User: A phenylalanine flanked by acidic residues marks this site on the target, an HMA domain-containing protein. The binder is an antibody Fv.

Target: METLKVLGVDCNNCAANVRKALEGANGIEKLDIRLSDKIALVTFDPDKISRQEITEKVEDFGFDVE

Starting design: VH: QVQLQQSGPELVRPGVSVKISCKGSGYDFIGYWMHWVKQSHAKSLEWIGVFVIAVDNINYNQKFKGRATMTVDKSSSTAYMELARLTSEDSAIYYCARRRKRILRRTFDAYWGQGTSVTVSS VL: DIVLTQSPASLAVSLGQRATISCRASESIDRDGINRLNWFQQKPGQPPKLLISAASNLQSGVPARFIGSGSGTDFSLNIHPVEEDDTAMYFCQQFSLKPYTFGGGTKLEIK

Folding the sequences together gives this model.
């Protein structure tokens, strides 16, 4: 399992958009929204989905990835 | 024949608001991001923010948050940027620019509107 | 915020010679193997025009004499040979992290 940090998640609507961006993706094990830190932590199986694929999905919704 | 047509020049007094329009044509308006940029001198460019149109996600530069308001009318393919409580430091040319989001697919373009001059005079 | 420092602020170059414009980022702008730096040209009374994307990718319709290079924090735009039409302001811009930021610009004049 690997972890990816999504930046700029600072409101409930932002959190909803991260969930929508990753909706239906195979290989996402956990999405941990931390509004106080303005991030979301994505835990994923690298054998099922690449870091690049997750990055493209969240960037399509206007989020940066650390 | 991508075109971004901005509204005309504004001459306003301090303390009022201005709302600039940017009409996109010749492309799939919803499929792109709309950026707003301020140029107060030939050498001074500042990014105001971006509207991710397909999902209504808005990111403001903190410098402009609370004063700038970006909106979109999808049915008319028109983006708007409103700037409130104007001072002489807001006198600038304001541009809209559309840009493809998918950098990792190596598809890059940038089309800019003609610019809207805002002059704030006492 | 990522600060982009351009140098020189201005330069004058004889027709046919080489112009070199530098852009240095306050931190690396390489993300996922892509150097997220653009170069723009701006002539008086016009909006900026994209010349080079992602440090080195020449845009359609831009002459091959414009060459972008560099990685990480250090980037350059080379123009060779310089032509009369190249008199303009040149800006670098990073799109690695929001807020996106621009360099201070470089004025190129042809003698």
């Amino acid at each position: 399992m690997e972890t990816l940090k999504v930046l700029g998640v600072d409101c409930n609507n932002c959190a909803a958009n991260v969930r929508k961006a990753l909706e239906g993706a195979n290989g996402i094990e956990k999405l941990d929204i931390r509004l106080s830190d303005k991030i979301a932590l994505v835990t994923f199986d690298p054998d099922k989905i690449s870091r690049q694929e997750i990055t493209e999905k969240v960037e399509d919704f206007g989020f940066d990835v650390e | 024949q991508v075109q971004l047509q901005q509204s005309g020049p504004e001459l306003v007094r301090p303390g009022v608001s201005v709302k600039i329009s940017c009409k996109g044509s010749g492309y799939d308006f919803i499929g792109y991001w709309m950026h707003w940029v301020k140029q107060s001198h030939a050498k001074s460019l500042e990014w105001i923010g971006v509207f991710v149109i397909a999902v209504d996600n808005i990111n403001y530069n903190q410098k402009f948050k609370g004063r700038a308001t970006m909106t979109v009318d999808k049915s008319s393919s028109t983006a708007y940027m409103e700037l409130a409580r104007l001072t002489s430091e807001d006198s600038a040319i304001y541009y809209c620019a559309r840009r493809r989001k998918r950098i990792l697919r190596r598809t890059f373009d940038a089309y800019w509107g003609q610019g809207t001059s805002v002059t704030v005079s006492s | 915020d990522i600060v982009l420092t351009q140098s020189p602020a201005s330069l004058a170059v004889s027709l046919g010679q080489r112009a070199t414009i530098s852009c240095r980022a306050s931190e690396s702008i390489d993300r996922d193997g892509i150097n997220r730096l653009n170069w723009f040209q701006q002539k008086p009374g016009q909006p900026p025009k994209l010349l080079i994307s992602a440090a080195s990718n020449l845009q359609s319709g831009v002459p091959a004499r414009f060459i972008g290079s560099g990685s990480g924090t250090d980037f350059s735009l080379n123009i060779h040979p310089v032509e009369e039409d190249d008199t303009a302001m040149y800006f670098c811009q990073q799109f690695s992290l929001k807020p996106y930021t621009f360099g201070g610009g470089t004025k190129l004049e042809i003698k």

How should I read the results?

Expert: Structures and outcomes alike are computed, with no experiment to confirm them. H: and L: mark the binder's heavy and light chains, each numbered sequentially, and unprefixed residues are the target's. Each variant is compared with the current lead, initially the starting design.

User: L:Arg31 in CDR-L1 hydrogen-bonds to the Val65 backbone, and L:Leu97 in CDR-L3 packs against Asp64. What about L:arginine 31 to leucine with L:leucine 97 to methionine?

Expert: Predicted binding is reduced, and no reliable pose emerges. Leucine's side chain cannot donate that hydrogen bond, but either substitution could be responsible.

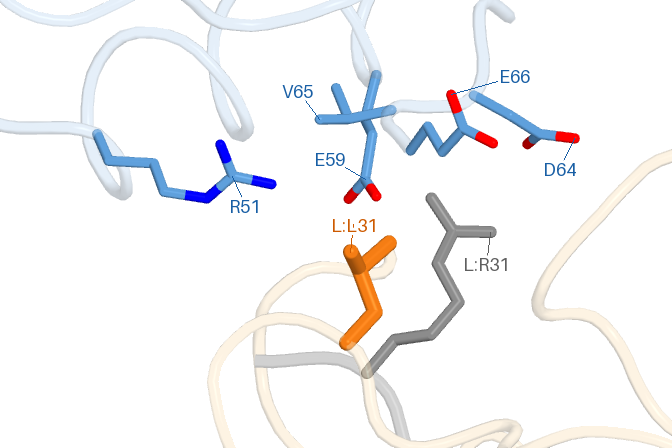
L:arginine 31 to leucine near Val65 and Glu66, with the old side chain gray, the new one orange and target residues blue. Here and below, any dashes link polar atoms that lie close in one sampled model; a bond that most other predictions lack is treated as absent in the text.

User: And L:leucine 97 to tyrosine alone, at that Asp64 contact?

Expert: Predicted binding is greatly reduced. The complex is too uncertain to assign contacts, though the ring may be too bulky here.

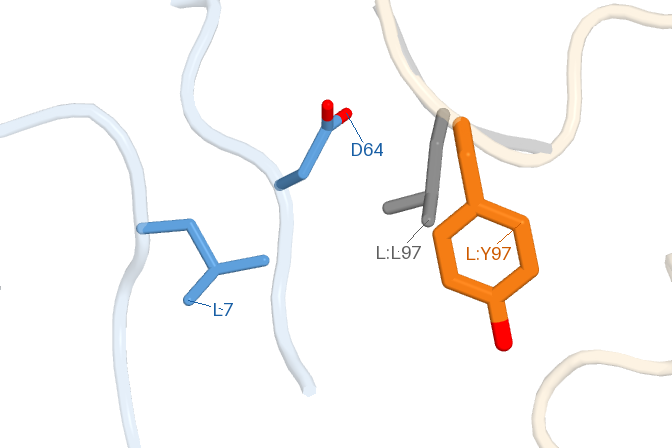
L:leucine 97 to tyrosine near Leu7 and Asp64, overlaid on the lead's pose.

User: H:Arg102 in CDR-H3 forms a salt bridge with Asp60. Suppose H:arginine 102 to threonine accompanies L:arginine 31 to lysine, at the Val65 bond?

Expert: Predicted binding is essentially unchanged, so the lead stays. L:Lys31 keeps the backbone bond, while H:Thr102 only grazes Glu56 and Asp60. That salt bridge seems dispensable in this pairing.

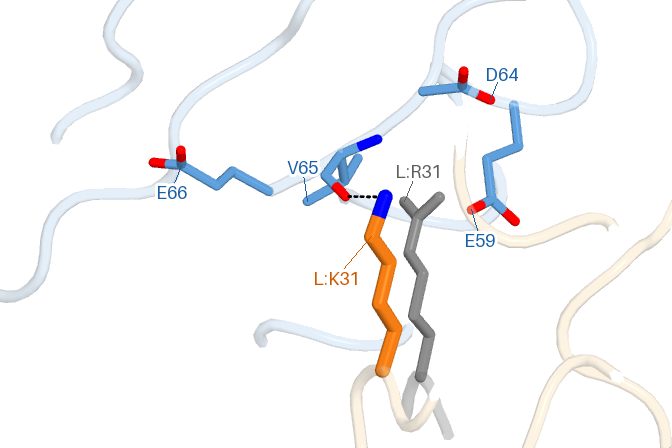
L:arginine 31 to lysine near Asp64, Val65 and Glu66.

User: H:Asn59 brushes Gly62, L:Arg31 bonds to Val65, and L:Arg36 pairs with Glu59. What of H:asparagine 59 to glutamine, L:arginine 31 to histidine and L:arginine 36 to valine?

Expert: The trio reduces predicted binding and leaves the pose uncertain. Removing positive charges facing an acidic surface is a plausible cause.

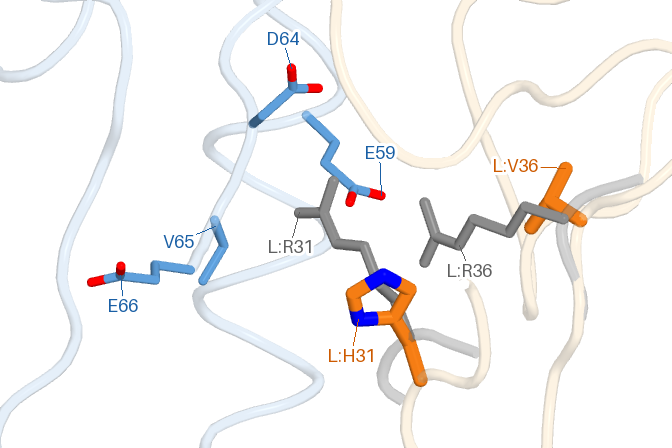
L:arginine 31 to histidine and L:arginine 36 to valine near Glu59 and Val65, overlaid on the lead's pose.

User: H:Asn57 in CDR-H2 hydrogen-bonds to the backbone of that phenylalanine, Phe61. What does H:asparagine 57 to glutamine do?

Expert: It improves predicted binding and becomes the current lead. H:Gln57 packs against Cys14 and Phe63 and hydrogen-bonds to Asn17. The extra methylene probably lets the amide reach the neighboring helix.

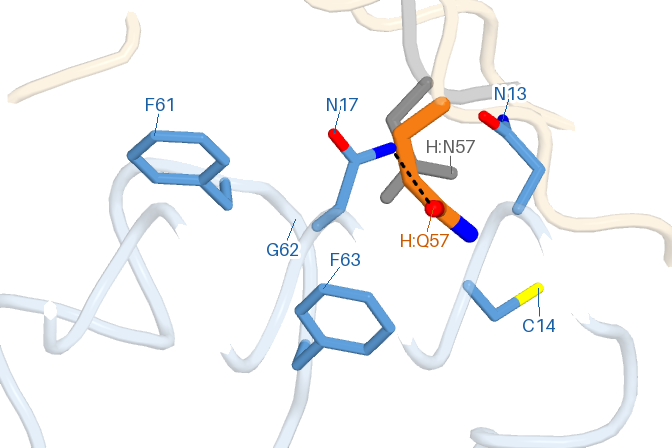
H:asparagine 57 to glutamine among Cys14, Asn17, Phe61 and Phe63.

User: L:Arg31 has its Val65 bond, and L:Ser96 skims Asp64. How about L:arginine 31 to tyrosine with L:serine 96 to lysine?

Expert: Here predicted binding is reduced. L:Tyr31 rests on Val65 and Glu66 without the bond, and L:Lys96 still only skims Asp64. Packing may be a poor replacement for a charged donor at L:31.

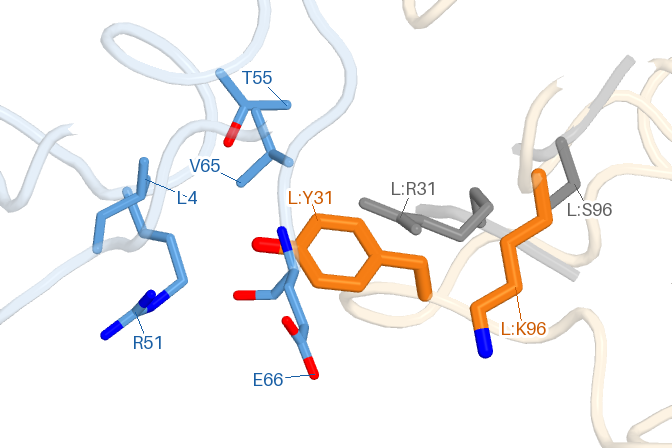
L:arginine 31 to tyrosine and L:serine 96 to lysine, with Thr55, Val65 and Glu66.

User: H:Gln57 meets Cys14, Asn17 and Phe63, while L:Asp32 lies near the like-charged Glu59. What about H:glutamine 57 to isoleucine with L:aspartate 32 to alanine?

Expert: Predicted binding is sharply reduced. H:Ile57 packs against Asn17, Phe61 and Phe63 but cannot hydrogen-bond, and L:Ala32 grazes Gln52 and Thr55. Losing the amide may outweigh any relief of repulsion, although neither change is isolated.

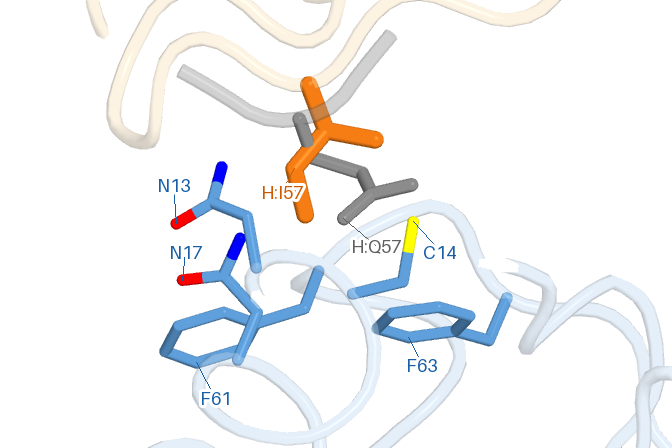
H:glutamine 57 to isoleucine near Asn17, Phe61 and Phe63.

User: L:Leu97 lies against Asp64. What happens with L:leucine 97 to phenylalanine?

Expert: The result is a large reduction in predicted binding. The ring finds no stable contact. L:Arg31 gains a salt bridge to Asp64, but L:Arg36 loses Glu59 and L:Lys98 loses its backbone bond to Asp64. As with tyrosine, bulk probably unsettles this region.

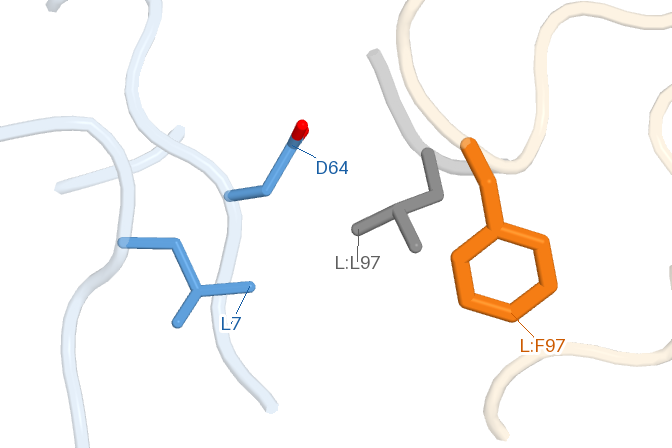
L:leucine 97 to phenylalanine near Leu7 and Asp64.

User: H:Gln57 reaches Asn17, and H:Leu104 packs against Glu56. What of H:glutamine 57 to asparagine with H:leucine 104 to asparagine?

Expert: Predicted binding is reduced. H:Asn57 bonds only to the Phe61 backbone, and H:Asn104 has no lasting contact. Undoing the earlier gain likely explains at least part of this.

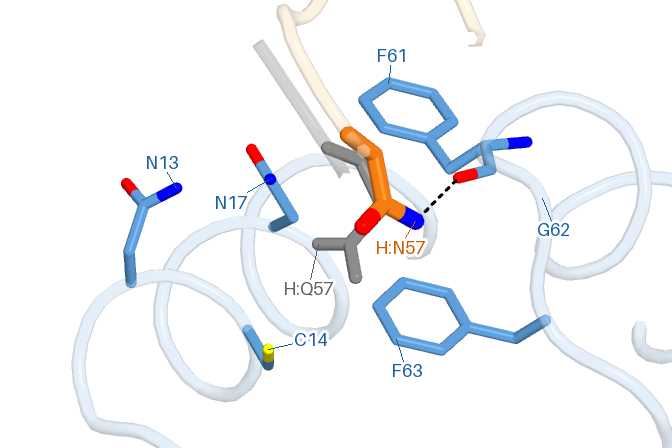
H:glutamine 57 to asparagine near Cys14, Asn17 and Phe61.

User: H:Trp33 in CDR-H1 covers Glu59, Asp60 and Gly62, L:Asn35 has no regular contact, and L:Ser96 skims Asp64. What about H:tryptophan 33 to phenylalanine, L:asparagine 35 to aspartate and L:serine 96 to alanine?

Expert: Together they improve predicted binding and become the current lead. H:Phe33 packs against Asp60 and Gly62, L:Asp35 stays uninvolved, and L:Ala96 brushes Asp64 and Val65. Elsewhere, H:Gln57 adds a bond to the Phe61 backbone and L:Asp32 engages Arg51 and Thr55, while H:Lys65 loses its salt bridge to Asp10. The binder may settle differently, but no single substitution can be credited.

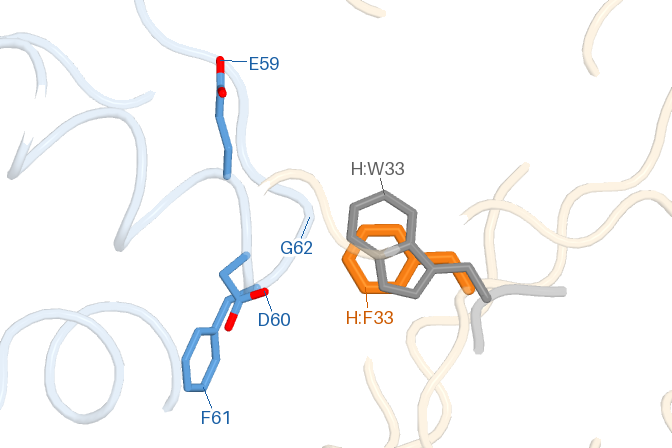
H:tryptophan 33 to phenylalanine beside Glu59, Asp60 and Gly62.

User: In this lead, H:Arg102 only grazes Asp60, and L:Leu97 grazes Leu7 and Asp64. How do H:arginine 102 to glycine and L:leucine 97 to asparagine fare?

Expert: They reduce predicted binding. The H:Gly102 backbone bonds to Asp60, and L:Asn97 lightly touches Leu7, Asp64 and Val65. These contacts do not explain the loss.

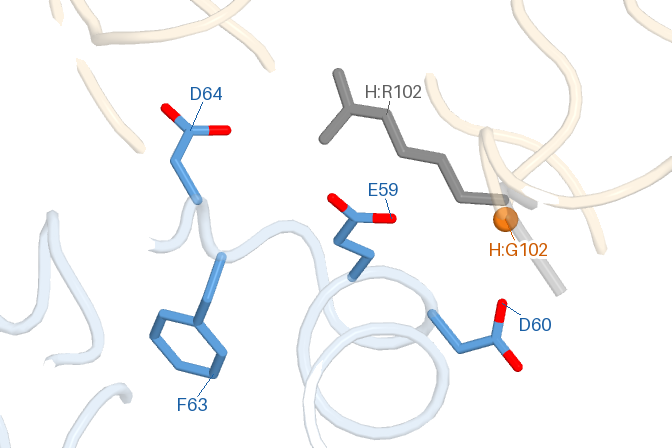
H:arginine 102 to glycine near Glu59 and Asp60.

User: H:Gln57 now bonds to Asn17 and Phe61, and H:Arg105 brushes Glu56. What about H:glutamine 57 to asparagine with H:arginine 105 to glutamate?

Expert: Predicted binding is greatly reduced. H:Asn57 retains only the Phe61 bond, and H:Glu105 holds no contact. Repulsion from Glu56 may compound the shorter reach.

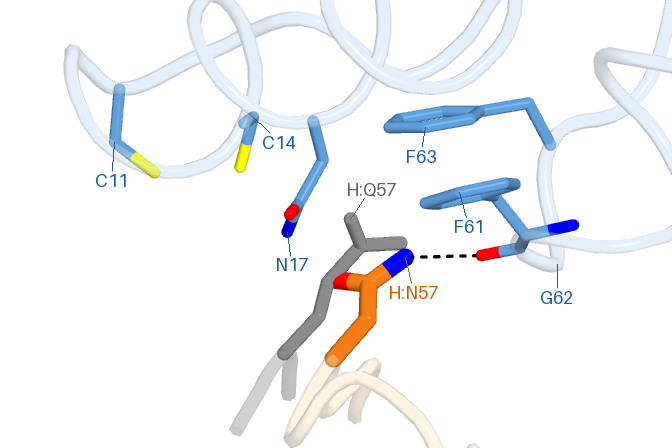
H:glutamine 57 to asparagine near Cys14, Asn17 and Phe63.

User: H:Ile103 has no consistent contact, L:Phe95 grazes Asp64, and L:Ala96 grazes Asp64 and Val65. What of H:isoleucine 103 to leucine, L:phenylalanine 95 to glutamine and L:alanine 96 to phenylalanine?

Expert: This combination reduces predicted binding. H:Leu103 and L:Gln95 make no stable contact, and L:Phe96 merely brushes Asp64. The contacts offer little explanation, though CDR-L3 may change shape.

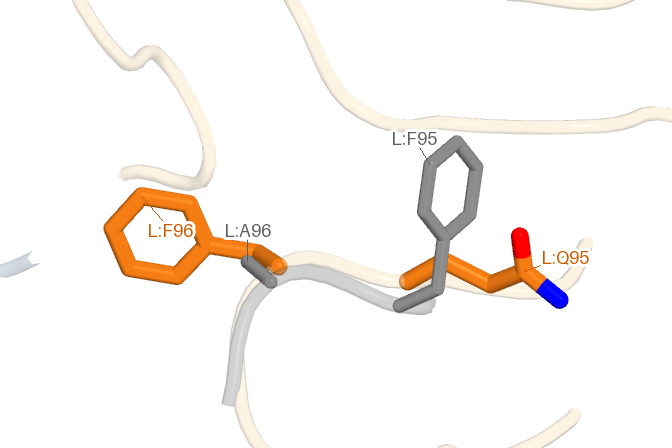
L:alanine 96 to phenylalanine and L:phenylalanine 95 to glutamine, with no target residue close enough to draw.

User: H:Gly31 has no regular contact, while L:Asp32 pairs with Arg51 and hydrogen-bonds to Thr55. How about H:glycine 31 to aspartate with L:aspartate 32 to glutamate?

Expert: Predicted binding is improved, making this the current lead. L:Glu32 keeps the salt bridge and packs against both residues without the Thr55 bond, while H:Asp31 makes no steady contact. The longer acid may suit Arg51, but the contacts leave the gain unexplained.

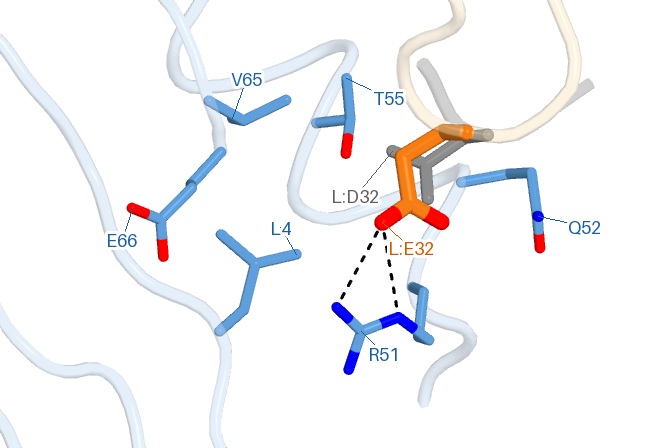
L:aspartate 32 to glutamate near Arg51 and Thr55.

User: H:Arg105 now forms a salt bridge with Glu56, and L:Tyr100 packs against and hydrogen-bonds to Asp64. What about H:arginine 105 to isoleucine with L:tyrosine 100 to leucine?

Expert: A steep reduction in predicted binding follows. Neither new residue holds a contact, probably because aliphatic side chains cannot pair with carboxylates. Their separate costs are unknown.

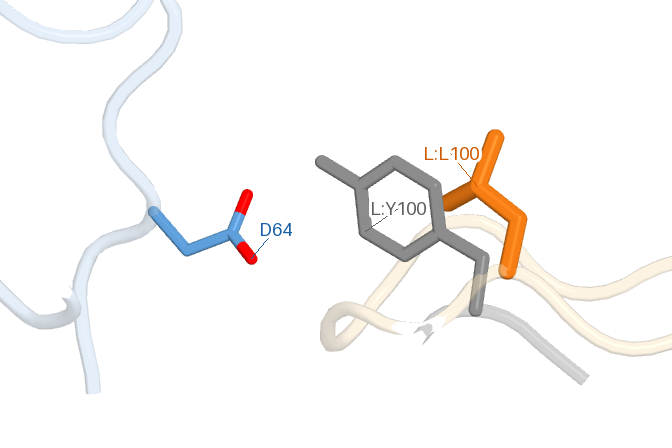
L:tyrosine 100 to leucine near Asp64.

User: H:Lys101 lightly touches Glu59 and Asp60. What does H:lysine 101 to arginine do?

Expert: It leaves predicted binding about unchanged, and the lead stays. H:Arg101 gains a salt bridge and a backbone bond with Asp60, but H:Phe33 loses its packing there, so the effects may cancel.

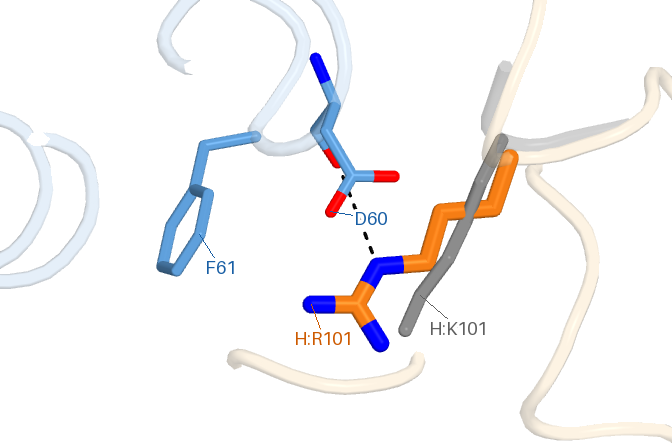
H:lysine 101 to arginine beside Asp60 and Phe61.

User: Which design is best overall, and what does this target want?

Expert: It is the lead carrying H:Asp31, H:Phe33, H:Gln57, L:Glu32, L:Asp35 and L:Ala96. Its predicted binding is greatly improved over the start, with moderate confidence in the interface.

Final design: VH: QVQLQQSGPELVRPGVSVKISCKGSGYDFIDYFMHWVKQSHAKSLEWIGVFVIAVDQINYNQKFKGRATMTVDKSSSTAYMELARLTSEDSAIYYCARRRKRILRRTFDAYWGQGTSVTVSS VL: DIVLTQSPASLAVSLGQRATISCRASESIDREGIDRLNWFQQKPGQPPKLLISAASNLQSGVPARFIGSGSGTDFSLNIHPVEEDDTAMYFCQQFALKPYTFGGGTKLEIK

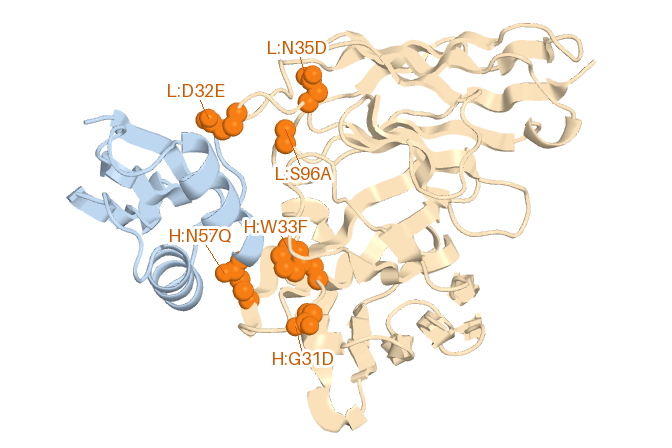
The final complex, target pale blue and binder pale orange, with side chains that differ from the start as orange spheres.

The predictions most clearly favor glutamine at H:57, long enough to pack against Cys14 and Phe63 and polar enough to bond to Asn17. Nearby, H:Val52 and H:Val55 cover Phe61, and an aromatic ring at H:33 lies on Gly62.

They also favor keeping complementary partners along the acidic surface: H:Arg105 for Glu56, L:Arg36 for Glu59, and L:Lys98 and L:Tyr100 for Asp64. Arginine or lysine at L:31 suits the Val65 backbone, and an acid at L:32 suits Arg51. Support for these comes from modelled contacts and combined substitutions, so it is less direct.

Extra bonds to Asp60 bring no evident gain. The predictions disfavor aromatic rings at L:97 and, less certainly, larger side chains at L:96 or stripping the polar groups that face the target's acids.